The target, from the Caenorhabditis elegans basement membrane proteoglycan UNC-52: KDRLMFAGDAEGVTISDIEERTIDRNTPFSFFKTGYLTFDGTTDGVAKYWRLPQRFLGDKVTAYGGKMEFEIEFSGSGHHSSEPMVVLKGNQNILVHRVRNQEHVLRSDSPVRITVETYETNYEQLNGAAATREDLLMVLADLDAFLIRATHVAHQTSTSLGDVSWEIAVDRYTPDGLALEVEQ

The starting antibody Fv: VH: QVQLQQWGAGLLKPSETLSLTCAVYGGTFEGYYWTWFRQPPGKGLEWIGEIHHNGSTNYNPSLRGRVSISVDTSKKQFSLKLRSVNAADTAVYYCARGRYFQWFDSWGQGTLVTVSS VL: EIVLTQSPGTLSLSPGERATLSCRASQSVTWSRLAWYQQTPGQAPRLLIVGASYRATGIPDRFSGSGSGTDFTLTISRLEPEDFVVYFCQQYSYTPYTFGPGTKVDIK

Structure prediction before any mutation:
Amino acid sequence: KDRLMFAGDAEGVTISDIEERTIDRNTPFSFFKTGYLTFDGTTDGVAKYWRLPQRFLGDKVTAYGGKMEFEIEFSGSGHHSSEPMVVLKGNQNILVHRVRNQEHVLRSDSPVRITVETYETNYEQLNGAAATREDLLMVLADLDAFLIRATHVAHQTSTSLGDVSWEIAVDRYTPDGLALEVEQ
Amino acid sequence: QVQLQQWGAGLLKPSETLSLTCAVYGGTFEGYYWTWFRQPPGKGLEWIGEIHHNGSTNYNPSLRGRVSISVDTSKKQFSLKLRSVNAADTAVYYCARGRYFQWFDSWGQGTLVTVSS
Amino acid sequence: EIVLTQSPGTLSLSPGERATLSCRASQSVTWSRLAWYQQTPGQAPRLLIVGASYRATGIPDRFSGSGSGTDFTLTISRLEPEDFVVYFCQQYSYTPYTFGPGTKVDIK
Repeated sequence: KDRLMFAGDAEGVTISDIEERTIDRNTPFSFFKTGYLTFDGTTDGVAKYWRLPQRFLGDKVTAYGGKMEFEIEFSGSGHHSSEPMVVLKGNQNILVHRVRNQEHVLRSDSPVRITVETYETNYEQLNGAAATREDLLMVLADLDAFLIRATHVAHQTSTSLGDVSWEIAVDRYTPDGLALEVEQ
Repeated sequence: QVQLQQWGAGLLKPSETLSLTCAVYGGTFEGYYWTWFRQPPGKGLEWIGEIHHNGSTNYNPSLRGRVSISVDTSKKQFSLKLRSVNAADTAVYYCARGRYFQWFDSWGQGTLVTVSS
Repeated sequence: EIVLTQSPGTLSLSPGERATLSCRASQSVTWSRLAWYQQTPGQAPRLLIVGASYRATGIPDRFSGSGSGTDFTLTISRLEPEDFVVYFCQQYSYTPYTFGPGTKVDIK
């Protein structure tokens, strides 16, 4: 289980575009709310993502069947972003998760906890095609990027990320270390 | 391929409780959103609600006070109960398998439920 | 709730002709999450199109979909005898998921 608590430290999180190009290097993070990483550089209208650090990457097949969770909060107004909430890249494939009913779920100045179970049924290809189990397992086997959306509305003034966790499926491990094999 | 087979009583009197069960054969049960629809004769489909394999539910607000959906993961079954039926509840009821954002490519065979006056 | 309307209600055509069916949403359908189904009387719906424009597995290429926002179209380029049934759209961007009332394609 990996976790980011943001106790006064960004813990290796950066801001990037969907192609992982680092943006806004000169805009500092703030920690005004305990447990949150806050970024104010979203006024330029450019789609931005929290890029998770290396410990969330690599071989993550054991995360299949578990869940990822994080908190988000933003200040702003206007139309909700059409960008995905979660982007996973691995083995030259990209899978995304989009929050359904997002206009009801994501409101200015209202923190919300997002939970995404690590099953292919929660992910799509960028073009909207359904992810297969094989797609998801291949992405997880060599995860190159884990992005969480940072720009949520058209006229956003600030964005915050908190309490990020990604747990392994409890059914994959026993007290003696034996794991269930995943058949393909 | 996944197959859904549904059963339950098809003739009810007003005020009774509709109860249908859907069994899932083949395919993976985990991760999916198990869904009920209904279709009144000659009319369009209505989404009743869904249950995730973990027990979480989401219902059409129009039915929220009368509907419950349950799942039995060990039997790979899920069930619909609709309380206090009336003539407007007469419809063909379908179970279906859905993903998080849902279009539905696997449907049960349908069960006509008639509520007599 | 997103209300879907379909036009025409009935479309009378002959085999071999092109059918154009319209679906309109009361508000924008985010991500173009709009599906099209075919339904033969007495049978469960058959999925044709997802994501406004992507054919489901096994669906012949005479079926195509287009549109975004609030306006969507299903086109059947050359009607076959089995195509004279009811078609309806479904949005899946916002719960409760909603369906259009259907367009019946009738043989002339």

The site centers on two target stretches, His97 to Glu103 and Glu117 to Ala131. The antibody's CDR-H3 reaches both, CDR-H1 lies along Tyr119 to Asn122, and CDR-L3 meets Arg100 and Asn101. Antibody residues are marked VH or VL throughout, and unmarked residues belong to the target. Numbering is sequential along each chain.

All structures and binding effects here are computed, and none has been tested experimentally.

## Variant 1: VL Tyr54Gln

VL Tyr54Gln leaves predicted affinity essentially unchanged. This CDR-L2 tyrosine only grazes Asn127, and glutamine brushes Asn127 and Ala129 just as lightly. One marginal contact seems as good as the other, and the starting design remains the current lead.

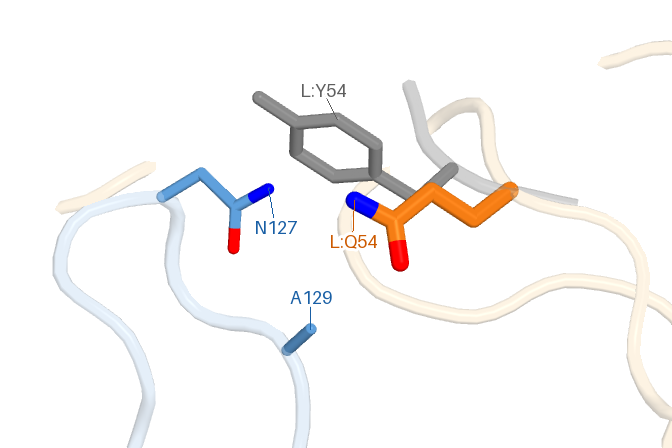
VL Tyr54Gln beside Asn127 and Ala129, with the old side chain gray, the new one orange and target residues blue. Dashes in these pictures mark polar contacts in a single prediction; the discussion ignores those that don't recur across predictions.

## Variant 2: VH Tyr100Asp

With VH Tyr100Asp, predicted affinity falls sharply. The CDR-H3 tyrosine rests against His97, Arg100 and Asn122, and forms hydrogen bonds involving main-chain atoms with Arg100 and Thr121. The aspartate variant cannot be placed reliably on the target, so its contacts are unknown. A short, charged side chain probably cannot replace the ring's broad packing surface.

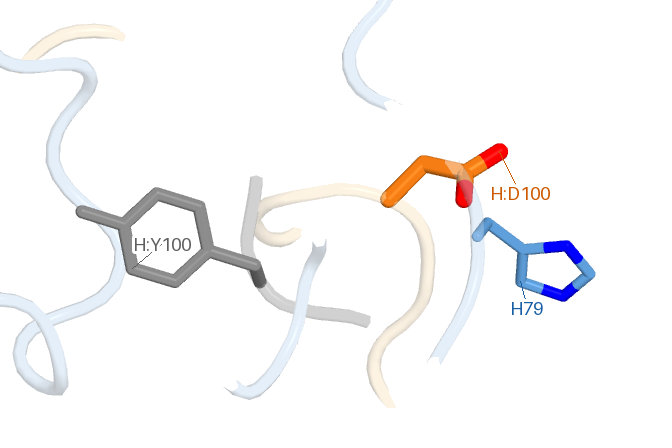
VH Tyr100Asp with target His79, the old binder superimposed on the new pose.

## Variant 3: VL Tyr54Asn

VL Tyr54Asn outperforms the starting design in silico and becomes the current lead. Like tyrosine, asparagine makes only glancing contact with Asn127. Elsewhere, VH Thr28 gains a hydrogen bond to Arg133, but the local contacts do not explain why asparagine helps when glutamine does not.

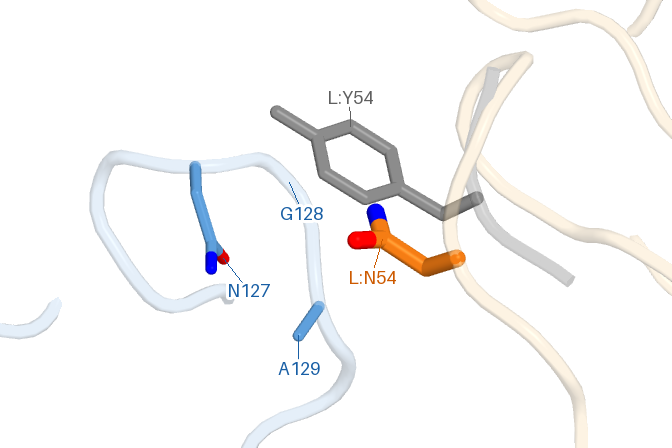
VL Tyr54Asn alongside Asn127, Gly128 and Ala129.

## Variant 4: VL Tyr97Gln

VL Tyr97Gln ties with the current lead in silico and is not kept. The CDR-L3 tyrosine hydrogen-bonds to Arg100, whereas glutamine finds no lasting partner. Among other shifts, VH Glu30 gains a salt bridge to Arg172 and VH Phe101 loses its packing against Arg98, so gains and losses may cancel.

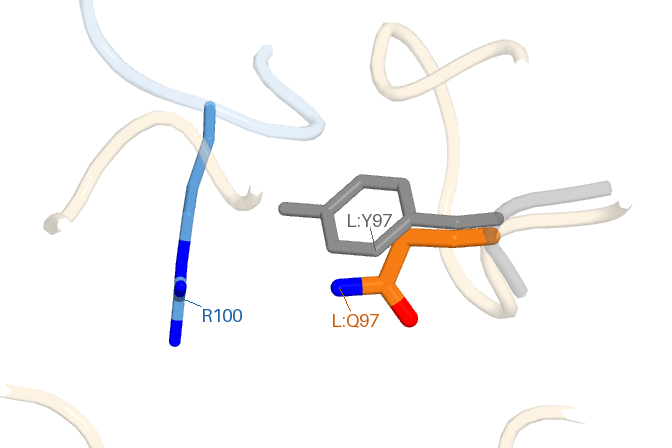
VL Tyr97Gln and target Arg100.

## Variant 5: VH Asn54Gln

Predicted affinity holds steady with VH Asn54Gln, and the current lead stands. In the lead, this CDR-H2 asparagine only skims Glu117, while glutamine, one methylene longer, hydrogen-bonds to it. However, VH His53 loses its own bond to Glu117, suggesting that the carboxylate has simply changed donors.

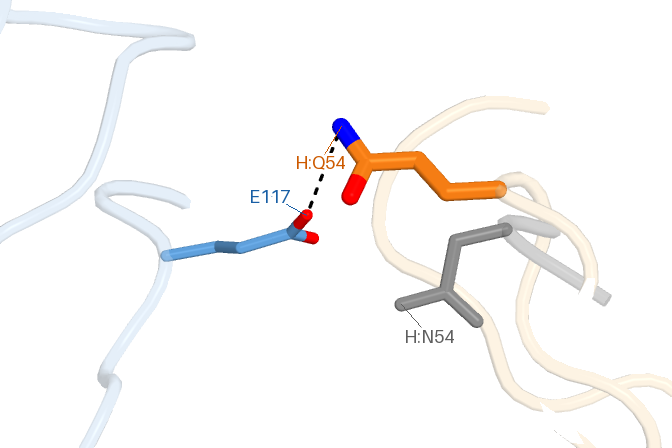
VH Asn54Gln next to Glu117.

## Variant 6: VL Arg33Lys

Predicted affinity rises with VL Arg33Lys, which joins VL Tyr54Asn in the current lead. The CDR-L1 arginine forms a salt bridge with Glu124 but also sits near the positively charged Arg98. Lysine keeps the bridge without that close approach. Its more compact charged group plausibly reduces repulsion while preserving the attraction.

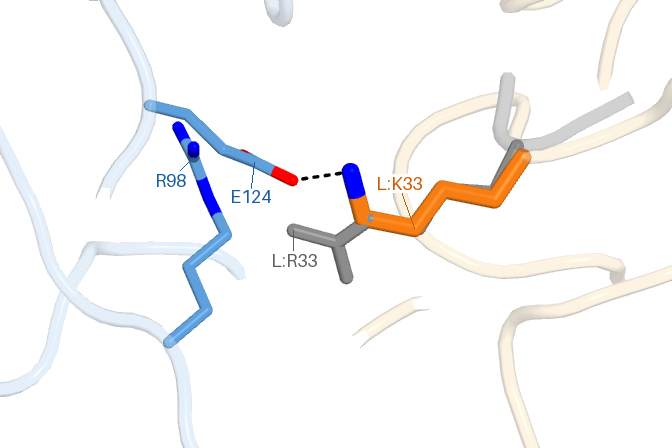
VL Arg33Lys with Arg98 and Glu124.

## Variant 7: VH Tyr100Glu

VH Tyr100Glu underperforms by a wide margin in silico and is dropped. The tyrosine's packing and hydrogen bonds give way to faint contacts with His97, Arg100, Thr121 and Asn122. VH Tyr33 and VH His52 also lose their bonds to Asn122 and Glu117, respectively. An acid might look like a natural partner for Arg100, but both acidic variants suggest that the ring's fit matters more here than opposite charge.

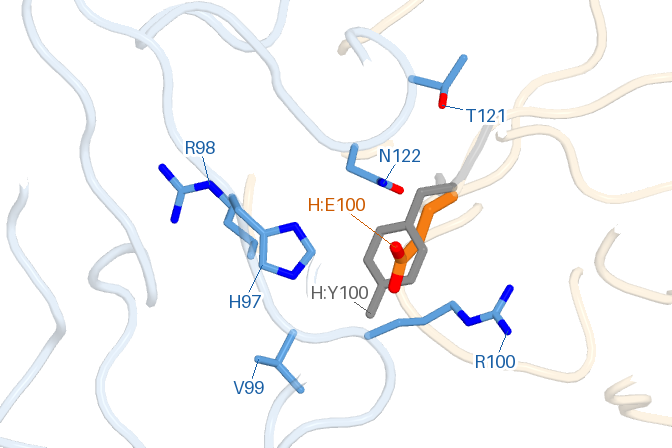
VH Tyr100Glu among His97 through Arg100, Thr121 and Asn122.

## Variant 8: VL Val50Tyr

VL Val50Tyr makes no appreciable difference to predicted affinity and is set aside. This framework valine has no persistent target contact, while tyrosine reaches Ala129 and Ala130 and hydrogen-bonds to the Ala130 backbone. Losses elsewhere may offset that, as VH Tyr33 releases Asn122 and VH His53 no longer lies against Tyr119.

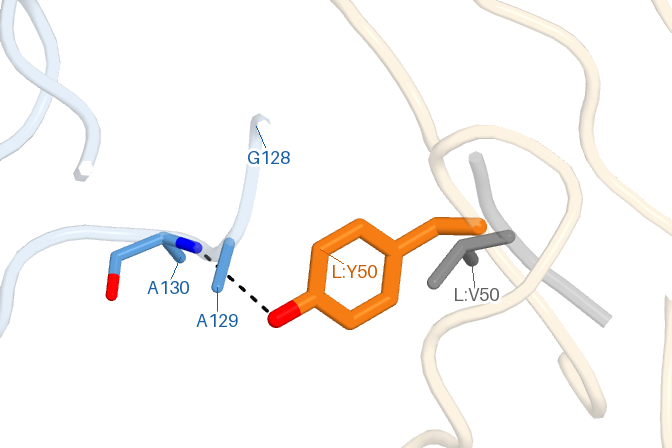
VL Val50Tyr beside Gly128, Ala129 and Ala130.

## Variant 9: VL Val50Phe

VL Val50Phe slightly outperforms the current lead in silico and is carried forward. Unlike valine, phenylalanine settles against Ala129, a reasonable nonpolar match. In CDR-H3, VH Tyr100 gains a bond to the Arg98 backbone, VH Phe101 gains contact with Val99, and VH Gln102 meets Ala130.

The two losses seen with tyrosine recur, and VH Arg99 loses its bond to the Glu120 backbone. A snugger CDR-H3 may supply the small advantage, though the contacts do not clearly separate the two rings.

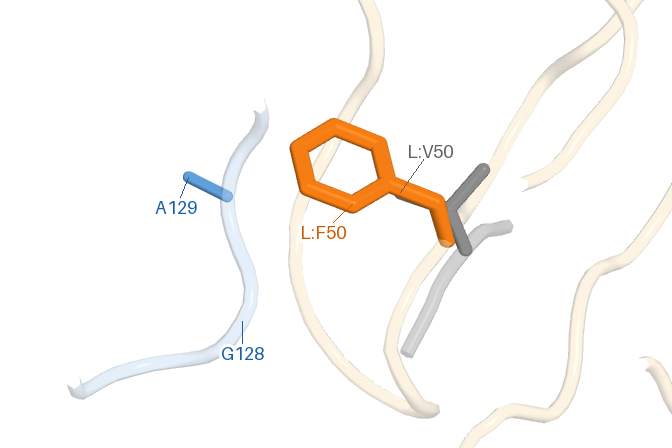
VL Val50Phe beside Gly128 and Ala129.

## Variant 10: VH Arg99Trp + VH Phe101Ser

Predicted affinity falls steeply with VH Arg99Trp + VH Phe101Ser, so neither is kept. In the current lead, VH Arg99 lies against Thr121 and Ala130 and bonds to the Ala131 backbone, while VH Phe101 covers Arg98, Val99 and Arg100. The variant has no dependable modeled pose. Tryptophan may fit poorly where a flexible arginine sits, and serine offers little packing surface, but the two effects cannot be separated.

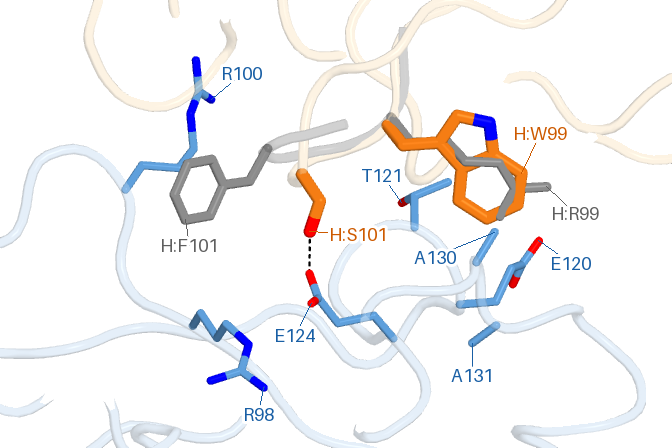
VH Arg99Trp + VH Phe101Ser with target residues including Arg98, Arg100, Thr121, Ala130 and Ala131.

## Variant 11: VH Phe101Met + VL Tyr97Asp

VH Phe101Met + VL Tyr97Asp comes out level in silico, leaving the current lead in place. Methionine retains the ring's contacts with Arg98 and Arg100, though not Val99. Aspartate replaces tyrosine's hydrogen bond and packing at Arg100 with a salt bridge, but VH Glu50 loses its bridge to the same arginine. The new charge pair thus looks more like an exchange than an addition.

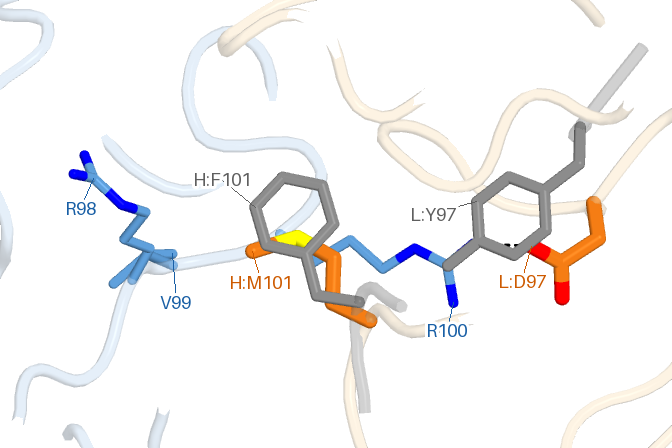
VH Phe101Met + VL Tyr97Asp around Arg98, Val99 and Arg100.

## Variant 12: VH His52Tyr + VH Phe101Tyr

With VH His52Tyr + VH Phe101Tyr, predicted affinity hardly moves, and the pair is not adopted. VH Tyr52 preserves histidine's hydrogen bond to Glu117, packs against that residue and also bonds to Asn122. VH Tyr101 still covers Arg98 and Arg100 but misses Val99, and VL Phe50 loses Ala129. The added polar contacts may merely balance the lost packing.

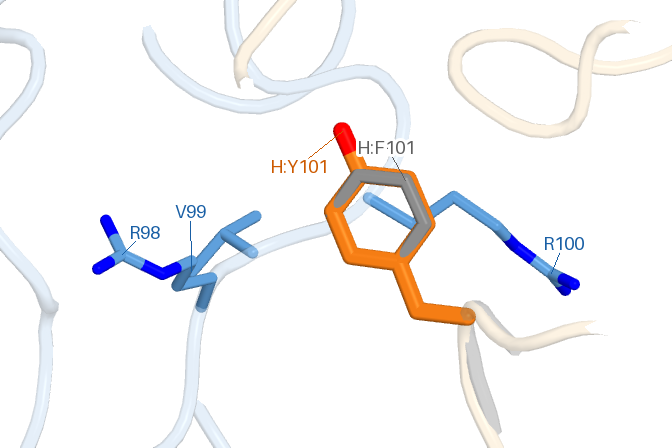
The VH Phe101Tyr mutation with Arg98, Val99 and Arg100.

## Variant 13: VL Lys33His

VL Lys33His underperforms the current lead in silico, so lysine stays. The salt bridge to Glu124 becomes a hydrogen bond, as expected for a shorter, mostly neutral side chain. The CDR-H3 contacts gained with VL Val50Phe also disappear, while those lost at that step return. Weaker pairing with Glu124, without enough compensation, may account for the drop.

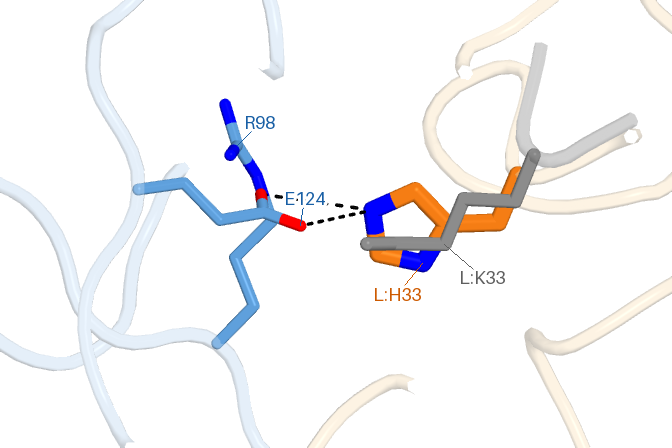
VL Lys33His with Arg98 and Glu124.

## Variant 14: VL Lys33Phe

VL Lys33Phe roughly matches the current lead in predicted affinity and does not replace it. The Glu124 salt bridge vanishes, and the ring only brushes Arg98 and Gly128. The pose shifts, with VH His52 packing against Glu117 alongside several changes also seen in the histidine variant. That repositioning may compensate, so the bridge appears dispensable in some poses, although the contacts do not fully explain why phenylalanine fares better than histidine.

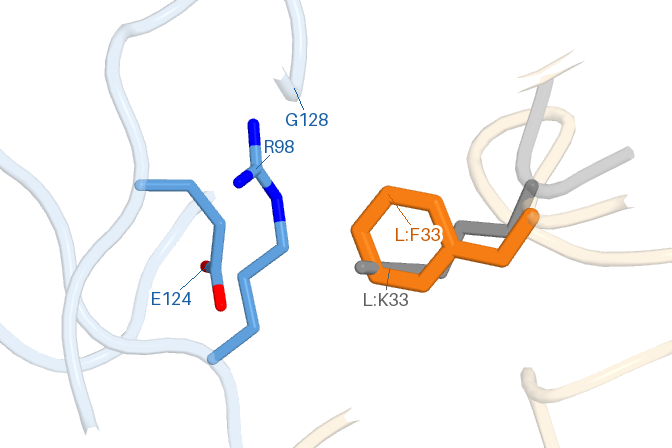
VL Lys33Phe with Arg98, Glu124 and Gly128.

## The overall lead and what the predictions favor

The best design carries VL Arg33Lys + VL Val50Phe + VL Tyr54Asn. It far outperforms the starting design in silico, and its interface is modeled with confidence.

Its sequence: VH: QVQLQQWGAGLLKPSETLSLTCAVYGGTFEGYYWTWFRQPPGKGLEWIGEIHHNGSTNYNPSLRGRVSISVDTSKKQFSLKLRSVNAADTAVYYCARGRYFQWFDSWGQGTLVTVSS VL: EIVLTQSPGTLSLSPGERATLSCRASQSVTWSKLAWYQQTPGQAPRLLIFGASNRATGIPDRFSGSGSGTDFTLTISRLEPEDFVVYFCQQYSYTPYTFGPGTKVDIK

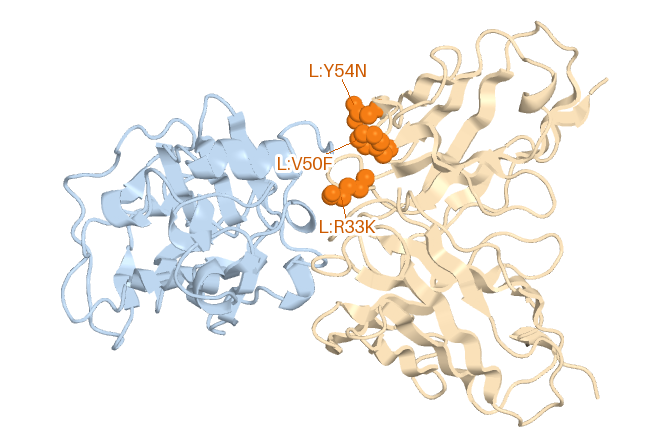
The whole final complex, with the target pale blue, the binder pale orange and side chains that differ from the start as orange spheres.

The predictions favor an interface built around CDR-H3. VH Tyr100 supplies an aromatic ring against His97, Arg100 and Asn122, flanked by VH Arg99 reaching the Ala131 backbone and a sizable packing residue at VH 101. Phenylalanine serves there, and methionine and tyrosine are tolerated in the pairs tested. Around this core, VH Glu50 and VL Tyr97 engage Arg100 and VH His52 engages Glu117, though swapping polar partners at these two target residues brings no predicted gain.

In VL, the favored residues are lysine at 33, pairing with Glu124 while staying clear of Arg98, phenylalanine at 50 for a slight advantage beside Ala129, and asparagine at 54 for reasons the contacts leave open. The predictions argue against arginine or histidine at VL 33, and most strongly against an acid at VH 100 or the combination VH Arg99Trp + VH Phe101Ser.